# Antibody variants against ThiS

The target is the thiamine biosynthesis protein ThiS from Sulfolobaceae.

Target sequence: MKVTVQLVRENKEIVVELPEKATVKDLLKKIGYRVQGSVVVKDGLPIVEDERLNDGDKVQVFLAASGG

Starting Fv, numbered sequentially along each chain: VH: EVQLLESGGGLVQPGGSLRLSCAASGFTSFFYRESWVRQAPGKGLEWVSSILSIGNLTYYADSVKGRFTISRDNSKNTLYLQMNSLRAEDTAVYYCARGDFESGRFIFLGDVWGQGTTVTVSS VL: QAVLTQPASLSASPGASASLTCTLRSGINVGHNYIYWYQQKPGSPPQYLLRYYSDSHKQQGSGVPSRFSGSKDASANAGILLISGLQSEDEADYYCMIFRDNREVFGGGTKLTVL

Structure prediction before any mutation:
Amino acid sequence: MKVTVQLVRENKEIVVELPEKATVKDLLKKIGYRVQGSVVVKDGLPIVEDERLNDGDKVQVFLAASGG
Amino acid sequence: EVQLLESGGGLVQPGGSLRLSCAASGFTSFFYRESWVRQAPGKGLEWVSSILSIGNLTYYADSVKGRFTISRDNSKNTLYLQMNSLRAEDTAVYYCARGDFESGRFIFLGDVWGQGTTVTVSS
Amino acid sequence: QAVLTQPASLSASPGASASLTCTLRSGINVGHNYIYWYQQKPGSPPQYLLRYYSDSHKQQGSGVPSRFSGSKDASANAGILLISGLQSEDEADYYCMIFRDNREVFGGGTKLTVL
């Protein structure tokens, strides 16, 4: 499946390919972000690390607690 | 105990302006979505606008884009809706609503709604 | 054409169950959406009841009795609010909602009458 990811701090958008039934945690690992300290937003709501993603999803990724 | 209290409704002529306020109290989460939802007399619920605490992202219904502005004063814990170029179809009870998310794992804690404030656009 | 479709009215007897449906438009998969449910009594603001994605991802509103529950009918592409053991105070309007394209999209509401 494909998910569109807006990396808010980097001001860029990428398309990430993930296995079927992939979760938010799987996305964060794929793009090199730590689960702790990252916030994923879908449709204007934060979503939890165990939540499944679906093909065509568009998400925004924020750093909530990192030093940089 | 959490509460939302709307104010600022009234009678206004077409083309006029109003600013609605929603004072929040008792909420402790830093992750939330605050929304304005309206209900015309005898009609259903219609979403108007939202603000998300993360990133201060704002969203608008197509029917209000360019006329309404949502904003928040964090020091007063108060949500605003600036409504300009008002039309007869904007007549409704305006509710504010807030959904909070637990800060550790972002588990949804539910929605809270205010009592509503009435906007009447009529000549 | 409507994103969410709810029947305009439903009647049921005290002590029975009511099954309120919220049908998503073709092209929107019920299995990919949290379905939010709200109760509204005349002259009052809406009250949040619950949201349902799956049995492992659901949430009951604070103080909402367990006789209110959510589910989905995948073959009908619909979310379902089940109210068991109907009481007279359950007579109200019921709205479903989903988040779509950063918007909150409400159904037209169902008026539940308890006779």
């Amino acid at each position: 499946m494909k998910v569109t990811v807006q990396l808010v701090r980097e001001n860029k958008e990428i398309v990430v390919e993930l296995p079927e039934k992939a979760t938010v945690k799987d996305l964060l690992k794929k793009i090199g972000y730590r689960v702790q300290g990252s916030v994923v937003v879908k449709d204007g709501l934060p979503i939890v690390e165990d939540e499944r993603l679906n093909d065509g999803d568009k998400v925004q990724v924020f750093l909530a607690a990192s030093g940089g | 105990e959490v509460q939302l209290l709307e104010s600022g409704g009234g009678l206004v002529q077409p083309g006029g302006s109003l600013r609605l306020s929603c004072a929040a109290s008792g909420f402790t989460s830093f992750f939330y979505r605050e929304s304005w939802v309206r209900q015309a007399p005898g009609k259903g619920l219609e979403w108007v606008s939202s603000i998300l605490s993360i990133g201060n992202l704002t969203y608008y219904a197509d029917s209000v884009k360019g006329r309404f502005t949502i904003s928040r004063d964090n020091s007063k814990n108060t949500l605003y809706l600036q409504m300009n170029s008002l039309r007869a179809e904007d007549t409704a009870v305006y509710y504010c609503a807030r959904g909070d998310f637990e800060s550790g794992r972002f588990i949804f804690l539910g929605d809270v709604w205010g009592q509503g404030t009435t906007v009447t656009v009529s000549s | 054409q409507a994103v969410l479709t709810q029947p305009a009215s439903l009647s049921a007897s005290p002590g029975a169950s009511a099954s309120l449906t919220c049908t998503l438009r073709s092209g929107i998969n019920v299995g990919h959406n949290y379905i939010y449910w709200y109760q509204q009594k005349p002259g009052s603001p809406p009250q949040y009841l619950l949201r349902y994605y799956s049995d492992s991802h659901k949430q009951q509103g604070s103080g909402v009795p367990s006789r209110f529950s959510g589910s989905k009918d995948a073959s009908a592409n619909a979310g379902i609010l089940l109210i068991s053991g109907l009481q007279s105070e359950d007579e109200a309007d019921y709205y479903c909602m989903i988040f779509r394209d950063n918007r909150e999209v409400f159904g037209g509401g169902t008026k539940l009458t308890v006779l």

All structures and binding effects described here are computed, not measured.

## The VH loops and the surface around target L45

Problem: The starting Fv is the first reference. Its VH G99, in CDR-H3, has no steady target contact. What does VH G99→I do?

Solution: The replacement is predicted to be beneficial, and this design becomes the reference. The isoleucine rests against target L45, probably supplying nonpolar surface that glycine lacks.

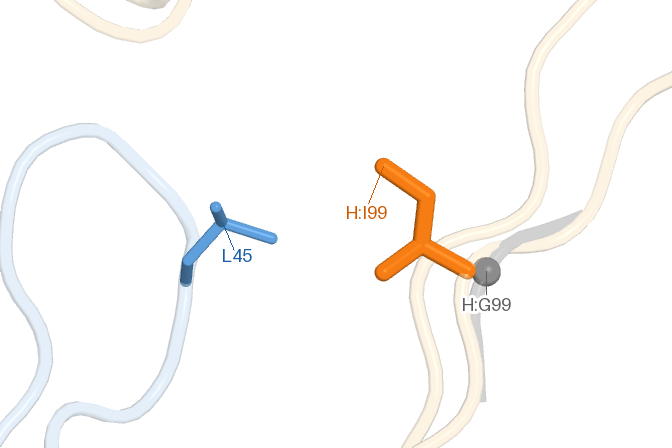
VH G99→I beside target L45, with the old residue gray, the new one orange and the target blue. The close-ups each come from a single predicted structure, whose polar contacts are dashed; the text goes by what most predictions agree on, which may be fewer bonds.

Problem: VH R33, in CDR-H1, hydrogen-bonds to the backbone of target G44 and lies against L45. How does VH R33→F fare?

Solution: The predicted loss is large, and the reference stays. No reliable binding geometry emerges. Phenylalanine's lack of a polar group may matter, but the cause is uncertain.

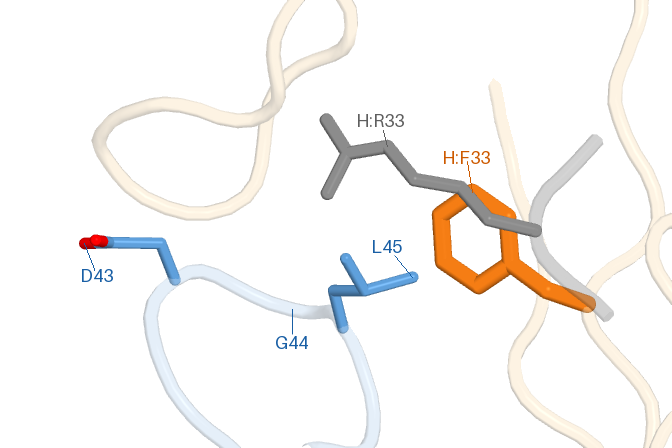
VH R33→F with target D43, G44 and L45.

Problem: VH R33 contacts target G44 and L45, and VH L57 grazes target Q60 and F62. VL D101 makes a backbone hydrogen bond to target D43, close to its like charge. What follows from combining VH R33→N, VH L57→S and VL D101→K?

Solution: The design is far inferior by the score and is dropped. It cannot be placed on the target with confidence, and no single replacement can be blamed.

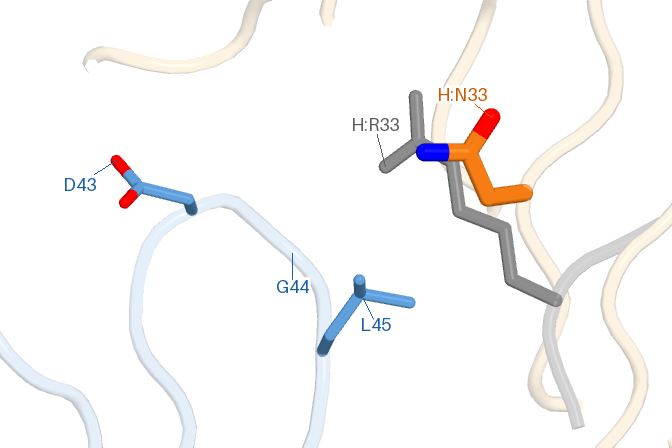
VH R33→N with target D43, G44 and L45.

Problem: VH D111, in CDR-H3, makes no lasting contact with the target. What is the effect of VH D111→H?

Solution: The modelled interaction gets stronger, and the histidine is kept. It makes no lasting contact either, so the contacts do not explain the gain.

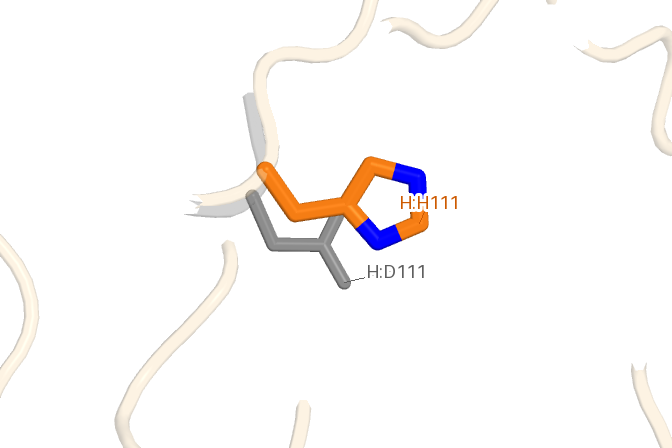
VH D111→H, with no target residue close enough to draw.

Problem: VH F101, also in CDR-H3, covers target L45 and P46. How does VH F101→V compare?

Solution: It is predicted to be deleterious and is not kept. Valine reaches only target P46. VH I99 and VL F99 pick up contacts, but VH R33 loses its hydrogen bond, and VH L52 and Y59 lose some packing. The larger ring seems better able to span both target residues.

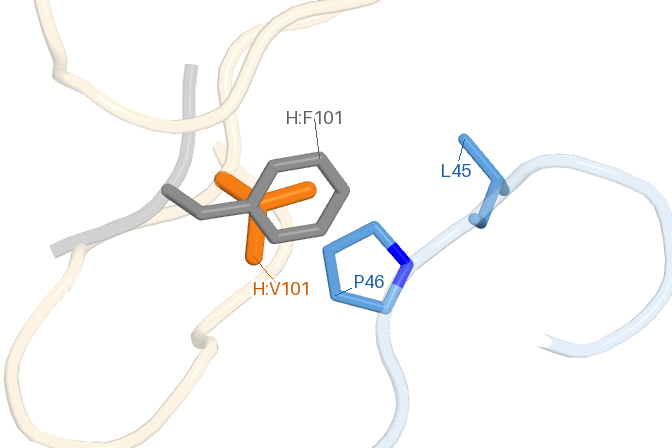
VH F101→V with target L45 and P46.

## CDR-L2 and the loop around target N54

Problem: VL Y53 only brushes target N54. What happens with VL Y53→K?

Solution: A predicted gain makes this design the reference. The lysine forms a salt bridge with target E51, and VL Y34 now packs against and hydrogen-bonds to the same glutamate. A flexible, positive side chain probably suits this acidic patch.

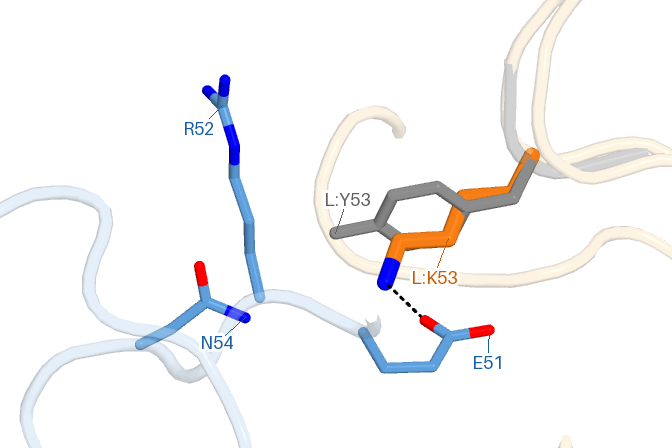
VL Y53→K with target E51, R52 and N54.

## CDR-H2, CDR-H1 and the target strands

Problem: VH L52, in CDR-H2, sits against target V41 and G44. What does VH L52→Y do?

Solution: The modelled interaction gets weaker, so leucine stays. Tyrosine touches target V41 and F62 and hydrogen-bonds to the G44 backbone, but the antibody shifts. VH F30 and F31 gain contacts, while VH R33 loses target G44 and L45, and VH I54 loses target V39. The ring may be too bulky for the original arrangement.

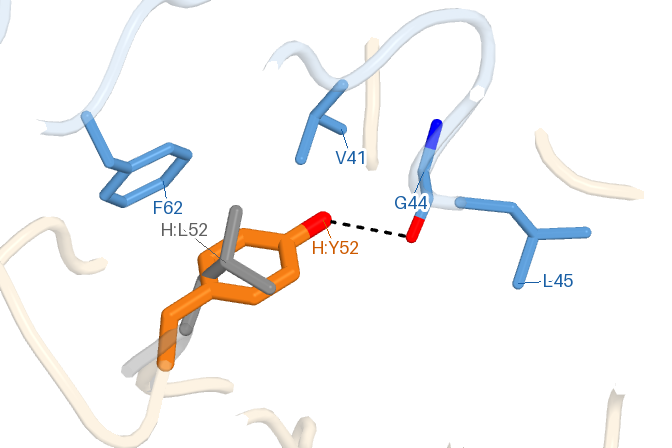
VH L52→Y with target V41, G44, L45 and F62, the old binder overlaid on the new pose.

Problem: With VH L52 still against target V41 and G44, how does VH L52→W fare?

Solution: It is predicted to be severely damaging and is set aside. Tryptophan contacts target V41, G44 and F62, and the antibody moves again. VH F31 gains packing, while VH R33 and I54 lose the same contacts as with tyrosine. Extra bulk here apparently costs more among the neighbours than it adds locally.

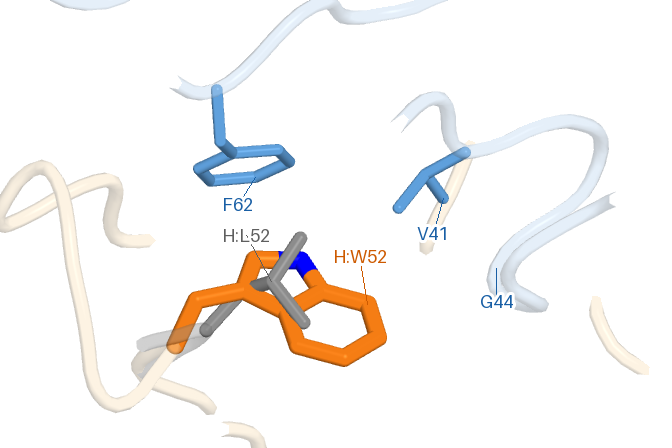
VH L52→W with target V41, G44 and F62, the old binder overlaid on the new pose.

Problem: VH R33 bonds to the target G44 backbone and leans on L45. What comes of VH R33→Y?

Solution: The replacement is predicted to be tolerated, leaving the reference unchanged. Tyrosine keeps target L45 without the hydrogen bond, so that bond appears dispensable. VH I99 gains a contact, while VH L52, I54 and Y59 each lose one. The contacts do not explain why phenylalanine fares so much worse.

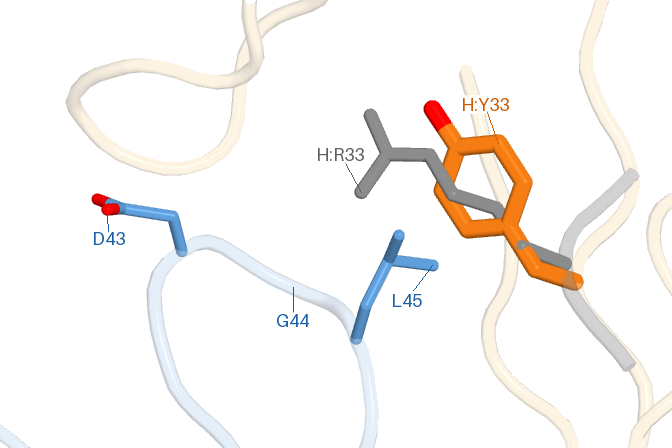
VH R33→Y with target D43, G44 and L45.

Problem: VH G55, in CDR-H2, lies just within reach of target F62. What is the effect of VH G55→Y?

Solution: This design is inferior by the score and is discarded. Tyrosine meets target V8 and F62, and VH F31 reaches target V39, but VH I54 loses target V41 and P46. The added ring may unseat its neighbour.

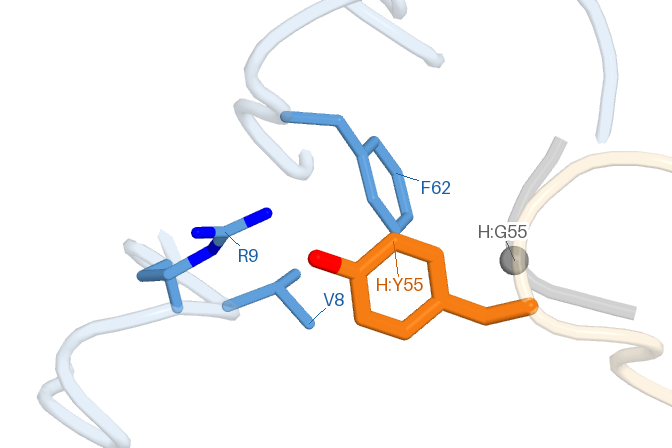
VH G55→Y with target V8, R9 and F62.

Problem: VH F30, VH F31 and VL N33 all lack steady target contacts. How does a design with VH F30→S, VH F31→I and VL N33→Y compare?

Solution: The combination is predicted to be advantageous, and all three enter the reference. VH S30 has no steady contact, VH I31 grazes target P46, and VL Y33 grazes target D43. Such faint contacts hardly explain the gain, and no one replacement can take the credit.

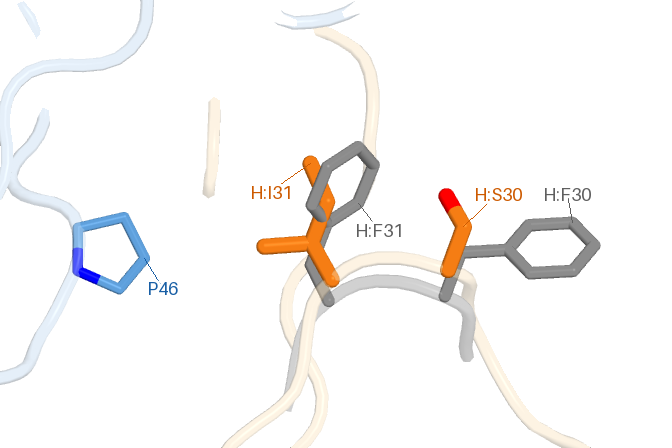
VH F31→I and VH F30→S with target P46.

## VL and VH around the target loop from D43 to D50

Problem: VL N102, in CDR-L3, lies against target D43 and hydrogen-bonds to the G44 backbone. What does VL N102→S do?

Solution: It is predicted to be neutral and is not adopted. Serine gives up the packing but keeps the hydrogen bond, suggesting that a small polar side chain suffices.

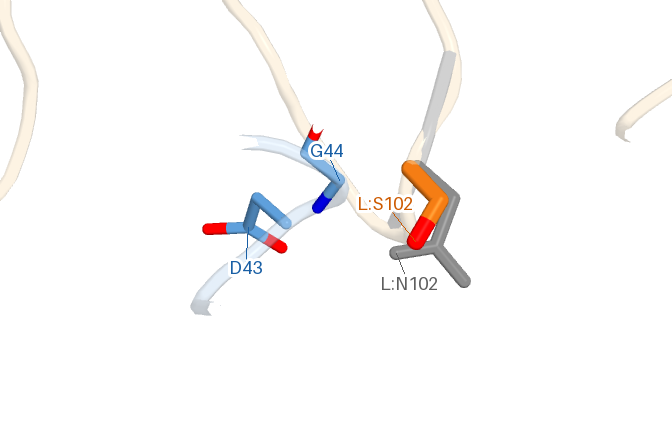
VL N102→S with target D43 and G44.

Problem: VH S30 has no consistent partner on the target. What follows from VH S30→G?

Solution: The modelled interaction is about the same, and the reference stands. Glycine has no partner either, which may be why the exchange matters little.

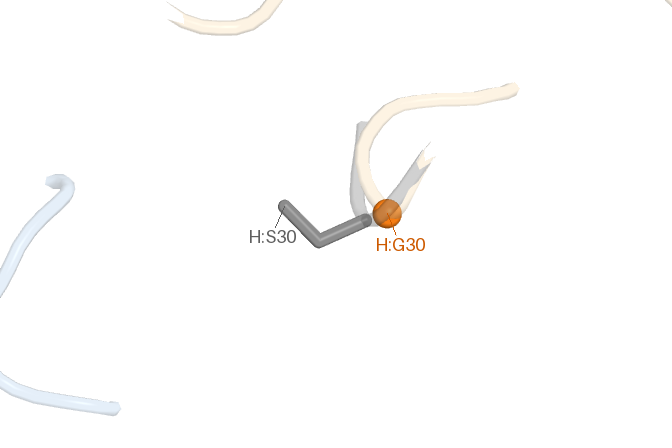
VH S30→G, with no target residue near enough to show.

Problem: VL H57, in CDR-L2, hydrogen-bonds to target D50. How does VL H57→R fare?

Solution: The design is roughly level by the score, so histidine stays. Arginine forms a salt bridge with target D50 and bonds to its backbone. The cost of ordering and desolvating a long, charged side chain may offset these contacts.

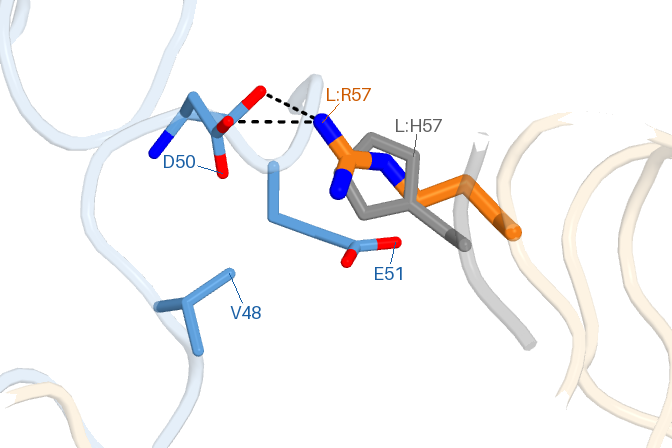
VL H57→R with target V48, D50 and E51.

Problem: VH L109 has no steady contact, VL H57 bonds to target D50, and VL N102 meets target D43 and G44. What do VH L109→I, VL H57→R and VL N102→S do together?

Solution: There is no clear predicted gain or loss, and none is kept. VH I109 likewise lacks a steady contact. VL R57 engages target D50 through packing, a salt bridge and a backbone hydrogen bond, while VL S102 preserves both of asparagine's contacts. The result agrees with the two VL replacements tried singly.

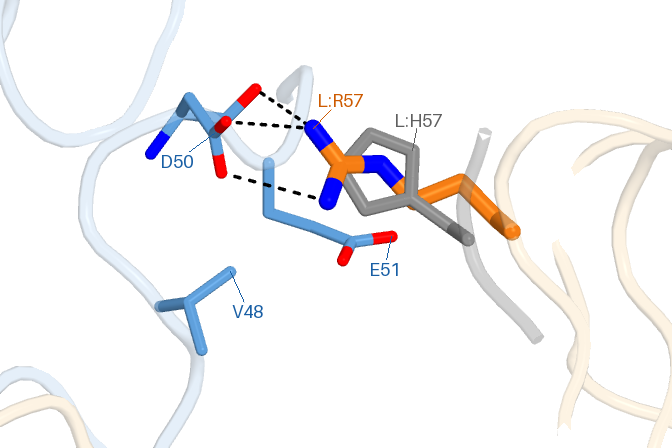
VL H57→R in the combined design, with target V48, D50 and E51.

Problem: VH L52 touches target V41 and G44, VH F101 covers target L45 and P46, and VL F99 rests on target L45. What happens with VH L52→N, VH F101→I and VL F99→M?

Solution: The set is predicted to be deleterious, and the reference holds. VH N52 bonds to the target G44 backbone but loses V41, and VH I101 reaches only target P46. VL M99 contacts target D43 and L45, and VH I99 regains L45. The reduced reach at VH 101 echoes the valine design, though any of the three could contribute.

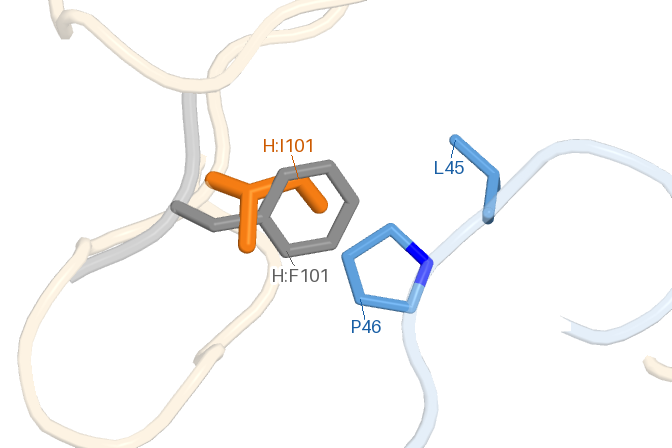
VH F101→I with target L45 and P46.

## The whole interface

The best design carries VH F30→S, F31→I, G99→I and D111→H, with VL N33→Y and Y53→K. It is far superior to the start by the score, and its interface is predicted with confidence.

Final sequence: VH: EVQLLESGGGLVQPGGSLRLSCAASGFTSSIYRESWVRQAPGKGLEWVSSILSIGNLTYYADSVKGRFTISRDNSKNTLYLQMNSLRAEDTAVYYCARIDFESGRFIFLGHVWGQGTTVTVSS VL: QAVLTQPASLSASPGASASLTCTLRSGINVGHYYIYWYQQKPGSPPQYLLRYKSDSHKQQGSGVPSRFSGSKDASANAGILLISGLQSEDEADYYCMIFRDNREVFGGGTKLTVL

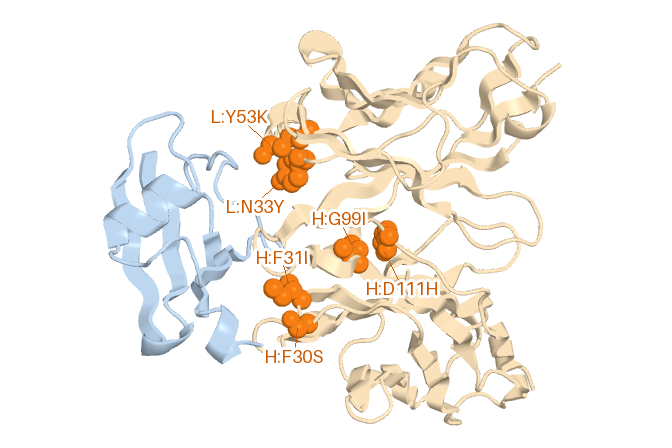
The final complex, with the target pale blue, the binder pale orange and side chains that differ from the start as orange spheres.

The predictions favor nonpolar cover for target V39, V41, L45, P46 and F62. VH L52, I54, F101 and F106 provide it along with VL F99, while VH Y59 rests on target G44. Leucine suits VH 52, and phenylalanine suits VH 101. Isoleucine is preferred to glycine at VH 99, although its contact with target L45 comes and goes. Histidine at VH 111 and the trio of VH S30, VH I31 and VL Y33 are favored for reasons the contacts leave open.

Polar contacts surround this patch. VH R33 and VL N102 bond to the target G44 backbone, with tyrosine and serine tolerated at those respective positions. The VL D101 backbone bonds to target D43, and VL H32 to target N54. Target E51 favors lysine at VL 53, supported by VL Y34, whereas target D50 accepts histidine or arginine at VL 57 about equally.

The predictions argue against phenylalanine at VH 33, a small branched side chain at VH 101, and large aromatic rings at VH 52 or 55, which gain contacts at their neighbours' expense.